Side-chain swaps in a minibinder against a Streptomyces DUF6197 protein

The target is a DUF6197 family protein from an unclassified Streptomyces, and the sequence used may represent a single domain of it. Its binding site combines hydrophobic and polar residues on helices and neighbouring loops. All structures and binding effects described here come from computer prediction, not from experiment.

Target sequence: MNPTLPTNPPDDVAVSELPAALRVRPLVIHANTVEATLTEAAWLLRTRGHWQGGSCPDASNREMCIPQWLRPMSIVAAIKCAVSGDPQSDSLIADNALAVVALSLADKPQYGDIFSLEEHIDSWGNEPDRSTDDVVAMLEHLTATLGRAA

Starting binder, 66 residues: SPSIEERLYIAIRAYQKGNTEPIEEFFSQYSIEELEKMVEDLEGDENFIWLAAQFKEAVREYKERR

Computed backbone of the complex, before any changes:
């Protein structure tokens, strides 16, 4: 007997009833450095959760009523969201932050184009035993390294 | 108006999707020496590590076609 996903009706998560953590700290609207982007991405992952198997649950927006930036996210989606507020939107700084992350991982990415780098990060993040804590620790360590170099 | 870095980014992303027109237009605006200087400048800024790497390779390929 497989347990079904917990019932989490959309009515309980309305925009006006956002969790207190979301109401206390707004998104950084203008992350314009790799360091700032990774700092915000770590916070997003810590507060929303790390999603495996895609950018976020219901990426086509067919079922969930809350904005994607309030949902659990992949590492790639959190980095994009940290720059623009949209987990699906590409940008110059997000792509450079993605490269910094991809190159920091133990295994080498296959190619240097952004699609290969995103796939490399996703492969690492989708490991079955990869916890949210692992992901946040990786980003926070990398951010601390960038801050010391500044 | 977009910065030179944004214009280059748009061109590089188009190139990676198979559309060579924007990167060829970008190259047509500069000498090889200017392109190589831009590579060096971008490599000096950790916020552009990916862009610099992609541009450096594109410039190398462009030089080989000449």
């Amino acid at each position: 007997m497989n347990p079904t996903l917990p019932t989490n009706p959309p009515d309980d998560v309305a925009v006006s009833e956002l969790p207190a953590a979301l109401r206390v700290r707004p998104l950084v609207i203008h992350a314009n450095t790799v360091e700032a982007t990774l700092t915000e991405a770590a916070w997003l992952l810590r507060t929303r959760g790390h999603w495996q198997g895609g950018s976020c649950p219901d990426a086509s927006n067919r079922e969930m009523c809350i904005p994607q930036w309030l949902r659990p996210m992949s590492i790639v989606a959190a980095i994009k969201c940290a720059v623009s507020g949209d987990p699906q939107s590409d940008s110059l700084i997000a792509d450079n932050a993605l490269a910094v992350v991809a190159l920091s991982l133990a295994d080498k990415p296959q190619y240097g184009d952004i699609f290969s780098l995103e796939e490399h990060i996703d492969s690492w993040g989708n490991e079955p035993d990869r916890s949210t804590d692992d992901v946040v620790a990786m980003l926070e360590h990398l951010t601390a390294t960038l801050g010391r170099a500044a | 108006s977009p910065s030179i870095e944004e214009r280059l980014y748009i061109a590089i992303r188009a190139y990676q999707k198979g559309n060579t027109e924007p990167i060829e237009e970008f190259f047509s605006q500069y000498s090889i020496e200017e392109l190589e200087k831009m590579v060096e400048d971008l490599e000096g800024d950790e916020n552009f590590i990916w862009l610099a790497a992609q541009f450096k390779e594109a410039v190398r390929e462009y030089k080989e076609r000449r």

At the start, the binder's first helix lies against target Asp90, Ser91, Leu92, Asp95 and Asp113. A binder loop and the fourth helix that follows it meet target Thr33, Val34, Leu92, Asp95, Asn96, Ala99, Gly112 and Ile114. Each mutant is built on the running best and compared with it.

The first mutant swaps glycine 44 to alanine and glutamate 46 to leucine, and predicted affinity is higher. In the binder loop, Glu46 only grazes target Val34, Val100 and Leu146, whereas leucine packs against Leu146. A nonpolar side chain plausibly suits this hydrophobic patch better than a carboxylate. Position 44 has no steady target contact either way, though alanine may stabilise the binder's third helix. The two contributions cannot be separated, and both swaps enter the running best.

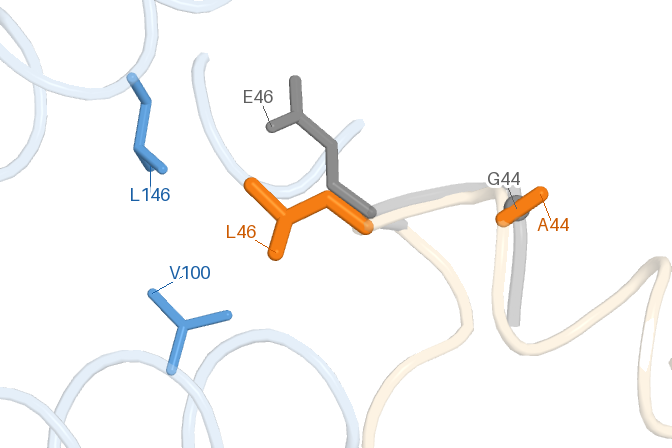
Glutamate 46 to leucine and glycine 44 to alanine near target Val100 and Leu146, with old side chains gray, new ones orange and target residues blue. Dashes in these pictures mark polar contacts in a single prediction; the text goes by what most predictions agree on, which may be fewer bonds.

Swapping glutamate 5 to methionine together with asparagine 47 to phenylalanine is predicted to be strongly deleterious. The mutant has no reliable bound structure. In the running best, binder Glu5 hardly reaches target Leu92, while Asn47 packs against target Thr33 and hydrogen bonds to the Val34 backbone and, through its own backbone, to Asn96. Loss of the Asn47 amide is the likelier cause, although the pairing leaves this open.

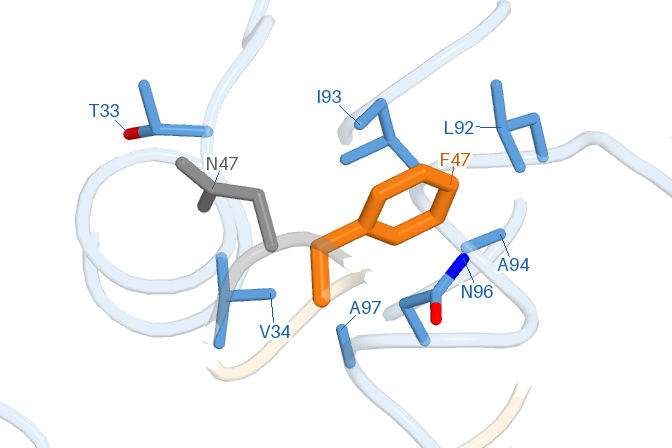
Asparagine 47 to phenylalanine, overlaid on the earlier pose, with target Thr33, Val34, Ile93 and Asn96.

For phenylalanine 48 to asparagine, the predicted effect is negative. The binder loop's aromatic ring packs against target Leu92, but asparagine only brushes Leu92 and Asn96. Reduced hydrophobic cover of the leucine may contribute.

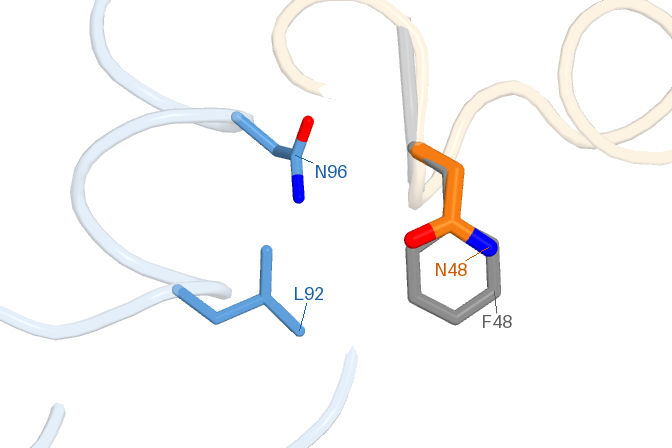
Phenylalanine 48 to asparagine beside target Leu92 and Asn96.

Asparagine 47 to leucine gives much lower predicted affinity. No dependable placement on the target emerges. Leucine is close to asparagine in size but has no polar side-chain atoms, which suggests that the hydrogen bond to the target's Val34 backbone matters more than filling the space.

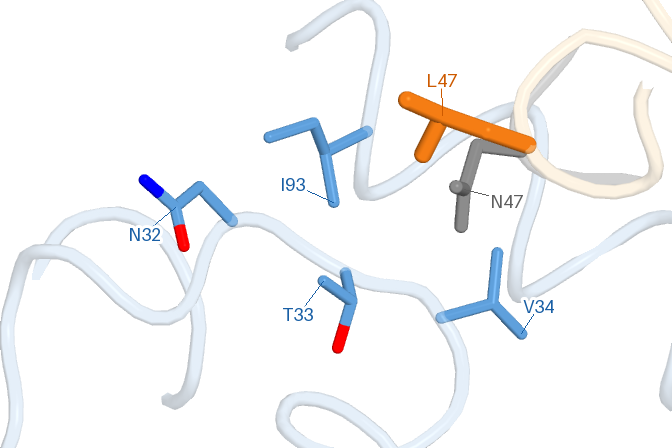
Asparagine 47 to leucine near target Asn32, Thr33, Val34 and Ile93.

The mutant with phenylalanine 48 to glycine is far inferior by the score. Packing against target Leu92 disappears, leaving a marginal contact with Asn96. Glycine may also make the binder loop too flexible to hold its neighbours in place.

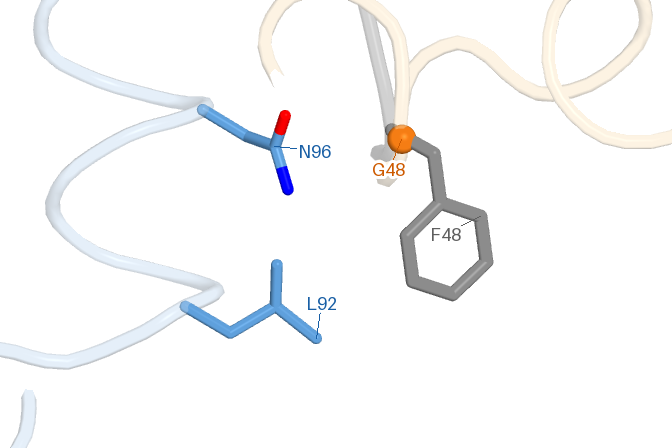
Phenylalanine 48 to glycine with target Leu92 and Asn96.

Glutamate 6 to asparagine, combined with tryptophan 50 to methionine, is predicted to be highly damaging. The complex can no longer be modelled with confidence. Binder Glu6 normally rests on target Leu92, and Trp50 spreads across target Asp95, Asn96, Ala99 and Ile114. A thin, flexible methionine is unlikely to replace that broad ring, but either swap could be responsible.

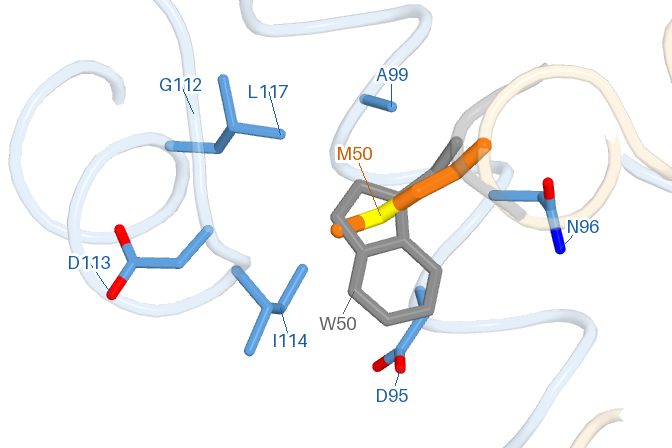
Tryptophan 50 to methionine among target Asp95, Asn96, Ala99 and Ile114.

Glutamate 6 to tryptophan, made alone, has a large negative predicted effect. Both side chains pack against target Leu92 from the binder's first helix, so the contacts do not explain the result.

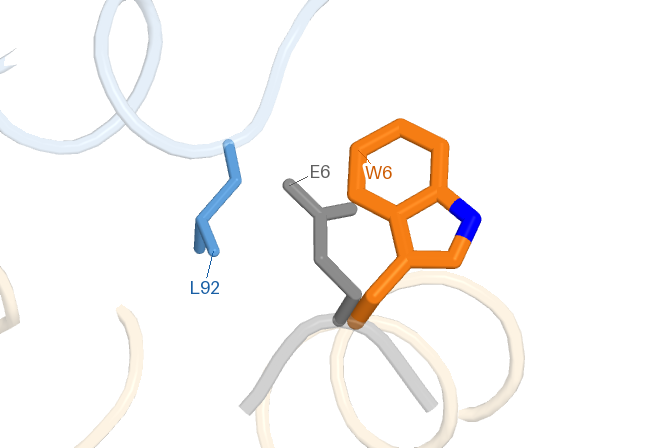
Glutamate 6 to tryptophan next to target Leu92.

Tyrosine 9 to histidine is predicted to be beneficial. Like tyrosine, histidine packs against target Ser91, Leu92 and Asp95 and hydrogen bonds to Asp95, although the bond to the Ser91 backbone is lost. One helical turn away, binder Arg13 gains packing against target Ile114 and a salt bridge to Glu118, while also approaching the like-charged Lys80. The smaller ring may let the first helix settle in a way that favours these contacts. His9 joins the running best.

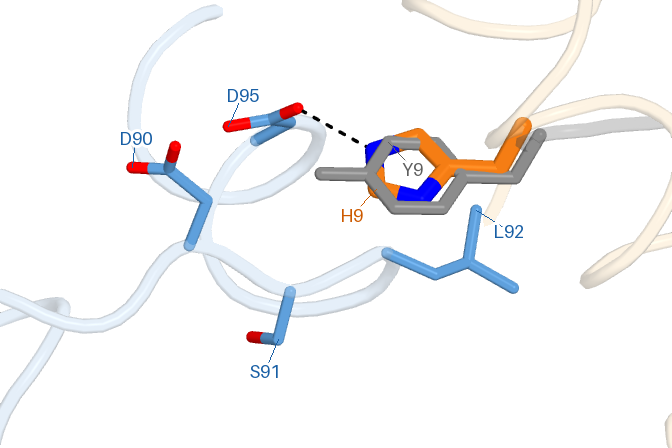
Tyrosine 9 to histidine with target Asp90, Ser91, Leu92 and Asp95.

With phenylalanine 48 to isoleucine and glutamine 54 to leucine, predicted affinity is much lower. Isoleucine still packs against target Leu92, but leucine cannot make the hydrogen bond from the binder's fourth helix to the target's Gly112 backbone. Binder Arg13 also moves away from target Ile114, Glu118 and Lys80. The lost polar contacts offer a possible explanation, though neither swap is isolated.

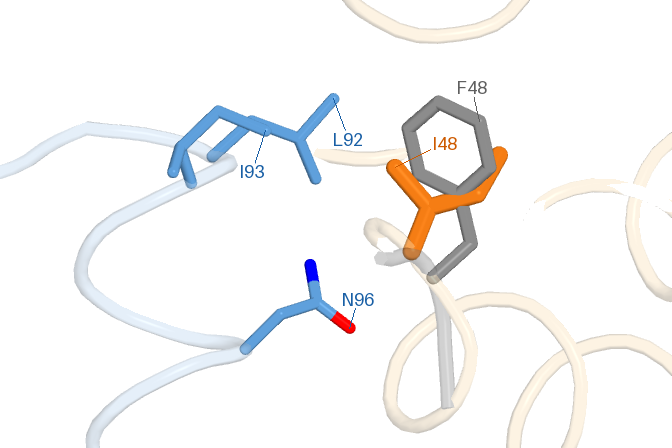
Phenylalanine 48 to isoleucine near target Leu92, Ile93 and Asn96.

The pairing of glutamine 16 to asparagine with phenylalanine 48 to aspartate is predicted to be neutral, and the running best stands. Binder Asn16 keeps glutamine's packing against target Asp113 and Phe115 and its hydrogen bond to the Ile114 backbone. Asp48 gives up target Leu92 and only skims Asn96, and binder Arg13 stops packing against Ile114. The contacts do not reveal why these losses cost so little. Asn16 may compensate, or aspartate may support the loop's shape, but ring packing at position 48 is evidently not always required.

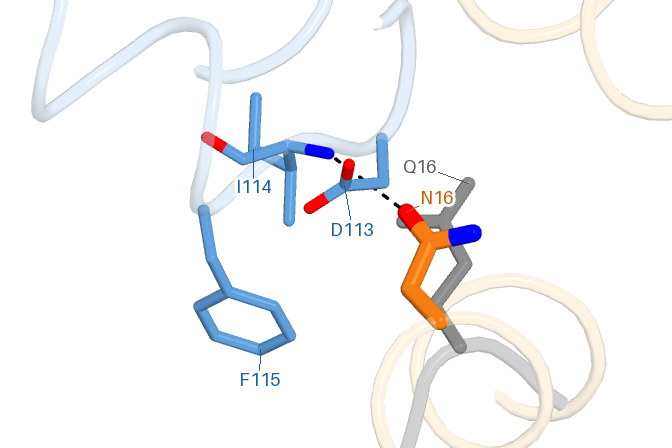
Glutamine 16 to asparagine with target Asp113, Ile114 and Phe115.

Asparagine 47 to serine is predicted to be very deleterious. The binder's backbone bond to target Asn96 survives, but the Thr33 packing and the bond to the Val34 backbone do not. Serine is polar yet probably too short. Together with the leucine and phenylalanine results, this suggests a need for both the reach and the hydrogen bonding of asparagine.

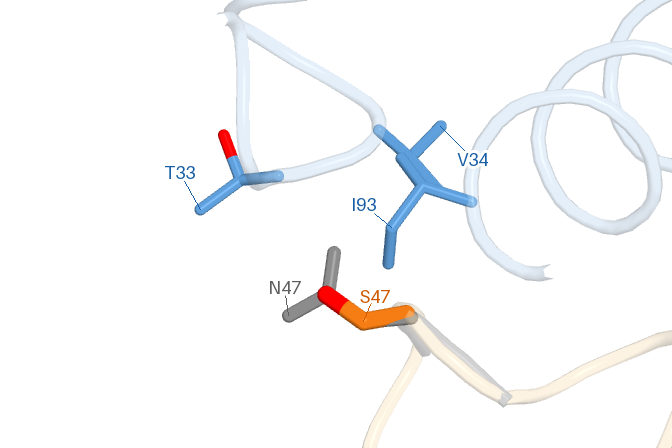
Asparagine 47 to serine near target Thr33, Val34 and Ile93.

For leucine 51 to threonine, the predicted effect is strongly negative. Threonine keeps the backbone bond to target Asn96 and adds a side-chain bond to it, but leucine's packing against Leu92 is gone. Binder Asn47 also loses its backbone bond to Asn96. The new polar contact apparently fails to repay the lost packing and the disturbed network.

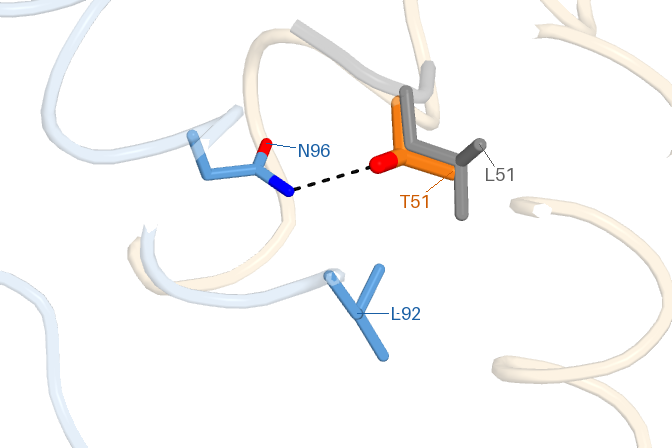
Leucine 51 to threonine with target Leu92 and Asn96.

Glutamine 16 to asparagine with phenylalanine 27 to leucine is superior by the score. Binder Asn16 again preserves the contacts with target Asp113, Ile114 and Phe115, while Arg13 loses its packing against Ile114. Position 27, in the binder's second helix, has no steady target contact before or after. The contacts thus leave the gain unexplained, and neither swap can be credited alone. Both are carried into the running best.

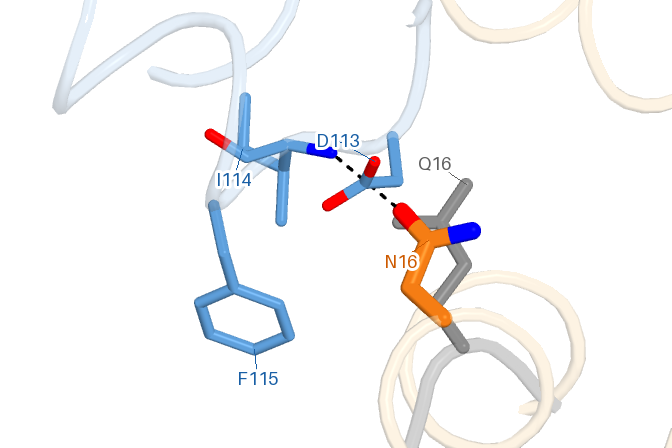
Glutamine 16 to asparagine beside target Asp113, Ile114 and Phe115.

Lysine 17 to phenylalanine plus phenylalanine 48 to proline is predicted to be severely damaging. Binder position 17 packs against target Phe115 with either side chain. Pro48 loses target Leu92 and makes only faint contact with Asn96. Aspartate at 48 shows the same pattern without an overall penalty, so proline's constraint on the backbone, or the swap at 17, may matter more.

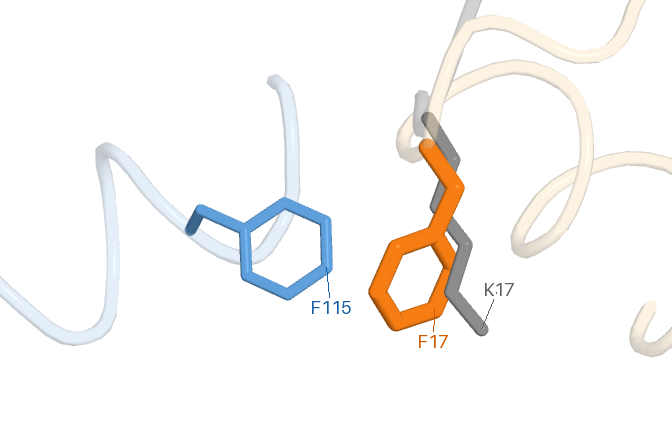
Lysine 17 to phenylalanine next to target Phe115.

Predicted affinity is far lower for histidine 9 to lysine. The prediction finds no convincing binding mode. Lysine could in principle pair with target Asp95, but it lacks the flat ring with which both histidine and tyrosine pack against Ser91, Leu92 and Asp95. Shape therefore seems more important here than positive charge.

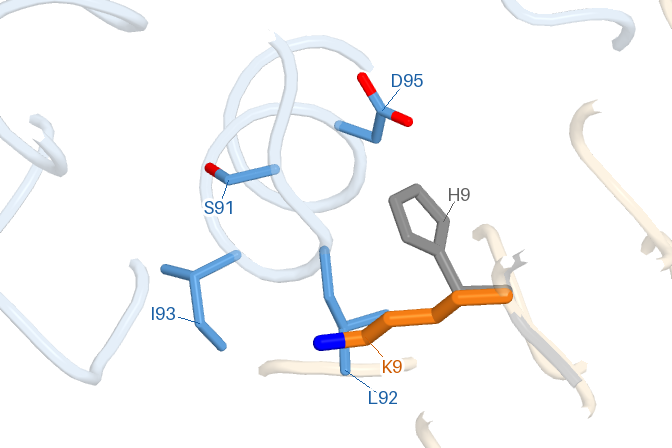
Histidine 9 to lysine, overlaid on the earlier pose, with target Ser91, Leu92, Ile93 and Asp95.

Isoleucine 49 to methionine is predicted to be tolerated, with essentially no change. The binder's backbone bond to target Asn96 persists, and methionine adds packing against Val100. Its greater flexibility may offset that contact. The running best keeps Ile49.

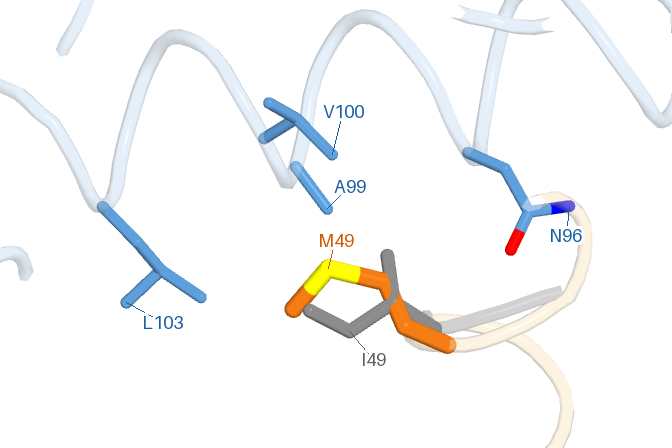
Isoleucine 49 to methionine with target Asn96, Ala99, Val100 and Leu103.

The overall best design carries His9, Asn16, Leu27, Ala44 and Leu46. It is far superior to the starting binder by the score, and its interface is predicted with confidence.

Final binder: SPSIEERLHIAIRAYNKGNTEPIEEFLSQYSIEELEKMVEDLEADLNFIWLAAQFKEAVREYKERR

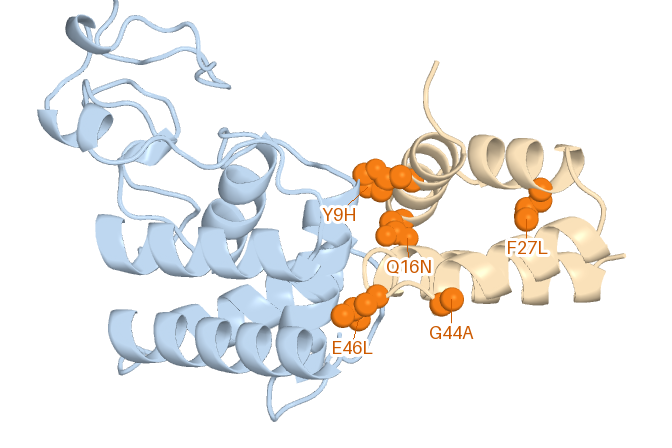
The final complex, with the target pale blue, the binder pale orange and side chains that differ from the start as orange spheres.

The predictions favour a binder that surrounds target Asn96 with backbone hydrogen bonds from positions 47, 49, 50 and 51. Within that segment, they favour asparagine at 47 to reach the target's Val34 backbone and hydrophobic leucine at 51 to cover Leu92. Phenylalanine is the safest choice at 48, although aspartate is tolerated alongside Asn16, and position 49 accepts isoleucine or methionine. Paired swaps give less certain support to leucine at 46 against target Leu146, a broad tryptophan at 50 over Ala99 and Ile114, and glutamine at 54 for the Gly112 backbone.

On the first helix, the predictions favour a compact hydrogen-bonding ring at 9, facing target Asp95. The best design also keeps Arg13, whose positive charge meets target Asp90, Asp95 and Glu118, an amide at 16 for the Ile114 backbone, and Lys17 against Phe115. The choices predicted to be worth avoiding are tryptophan at 6, lysine at 9, nonpolar or shorter side chains at 47, glycine, asparagine and possibly proline at 48, and threonine at 51.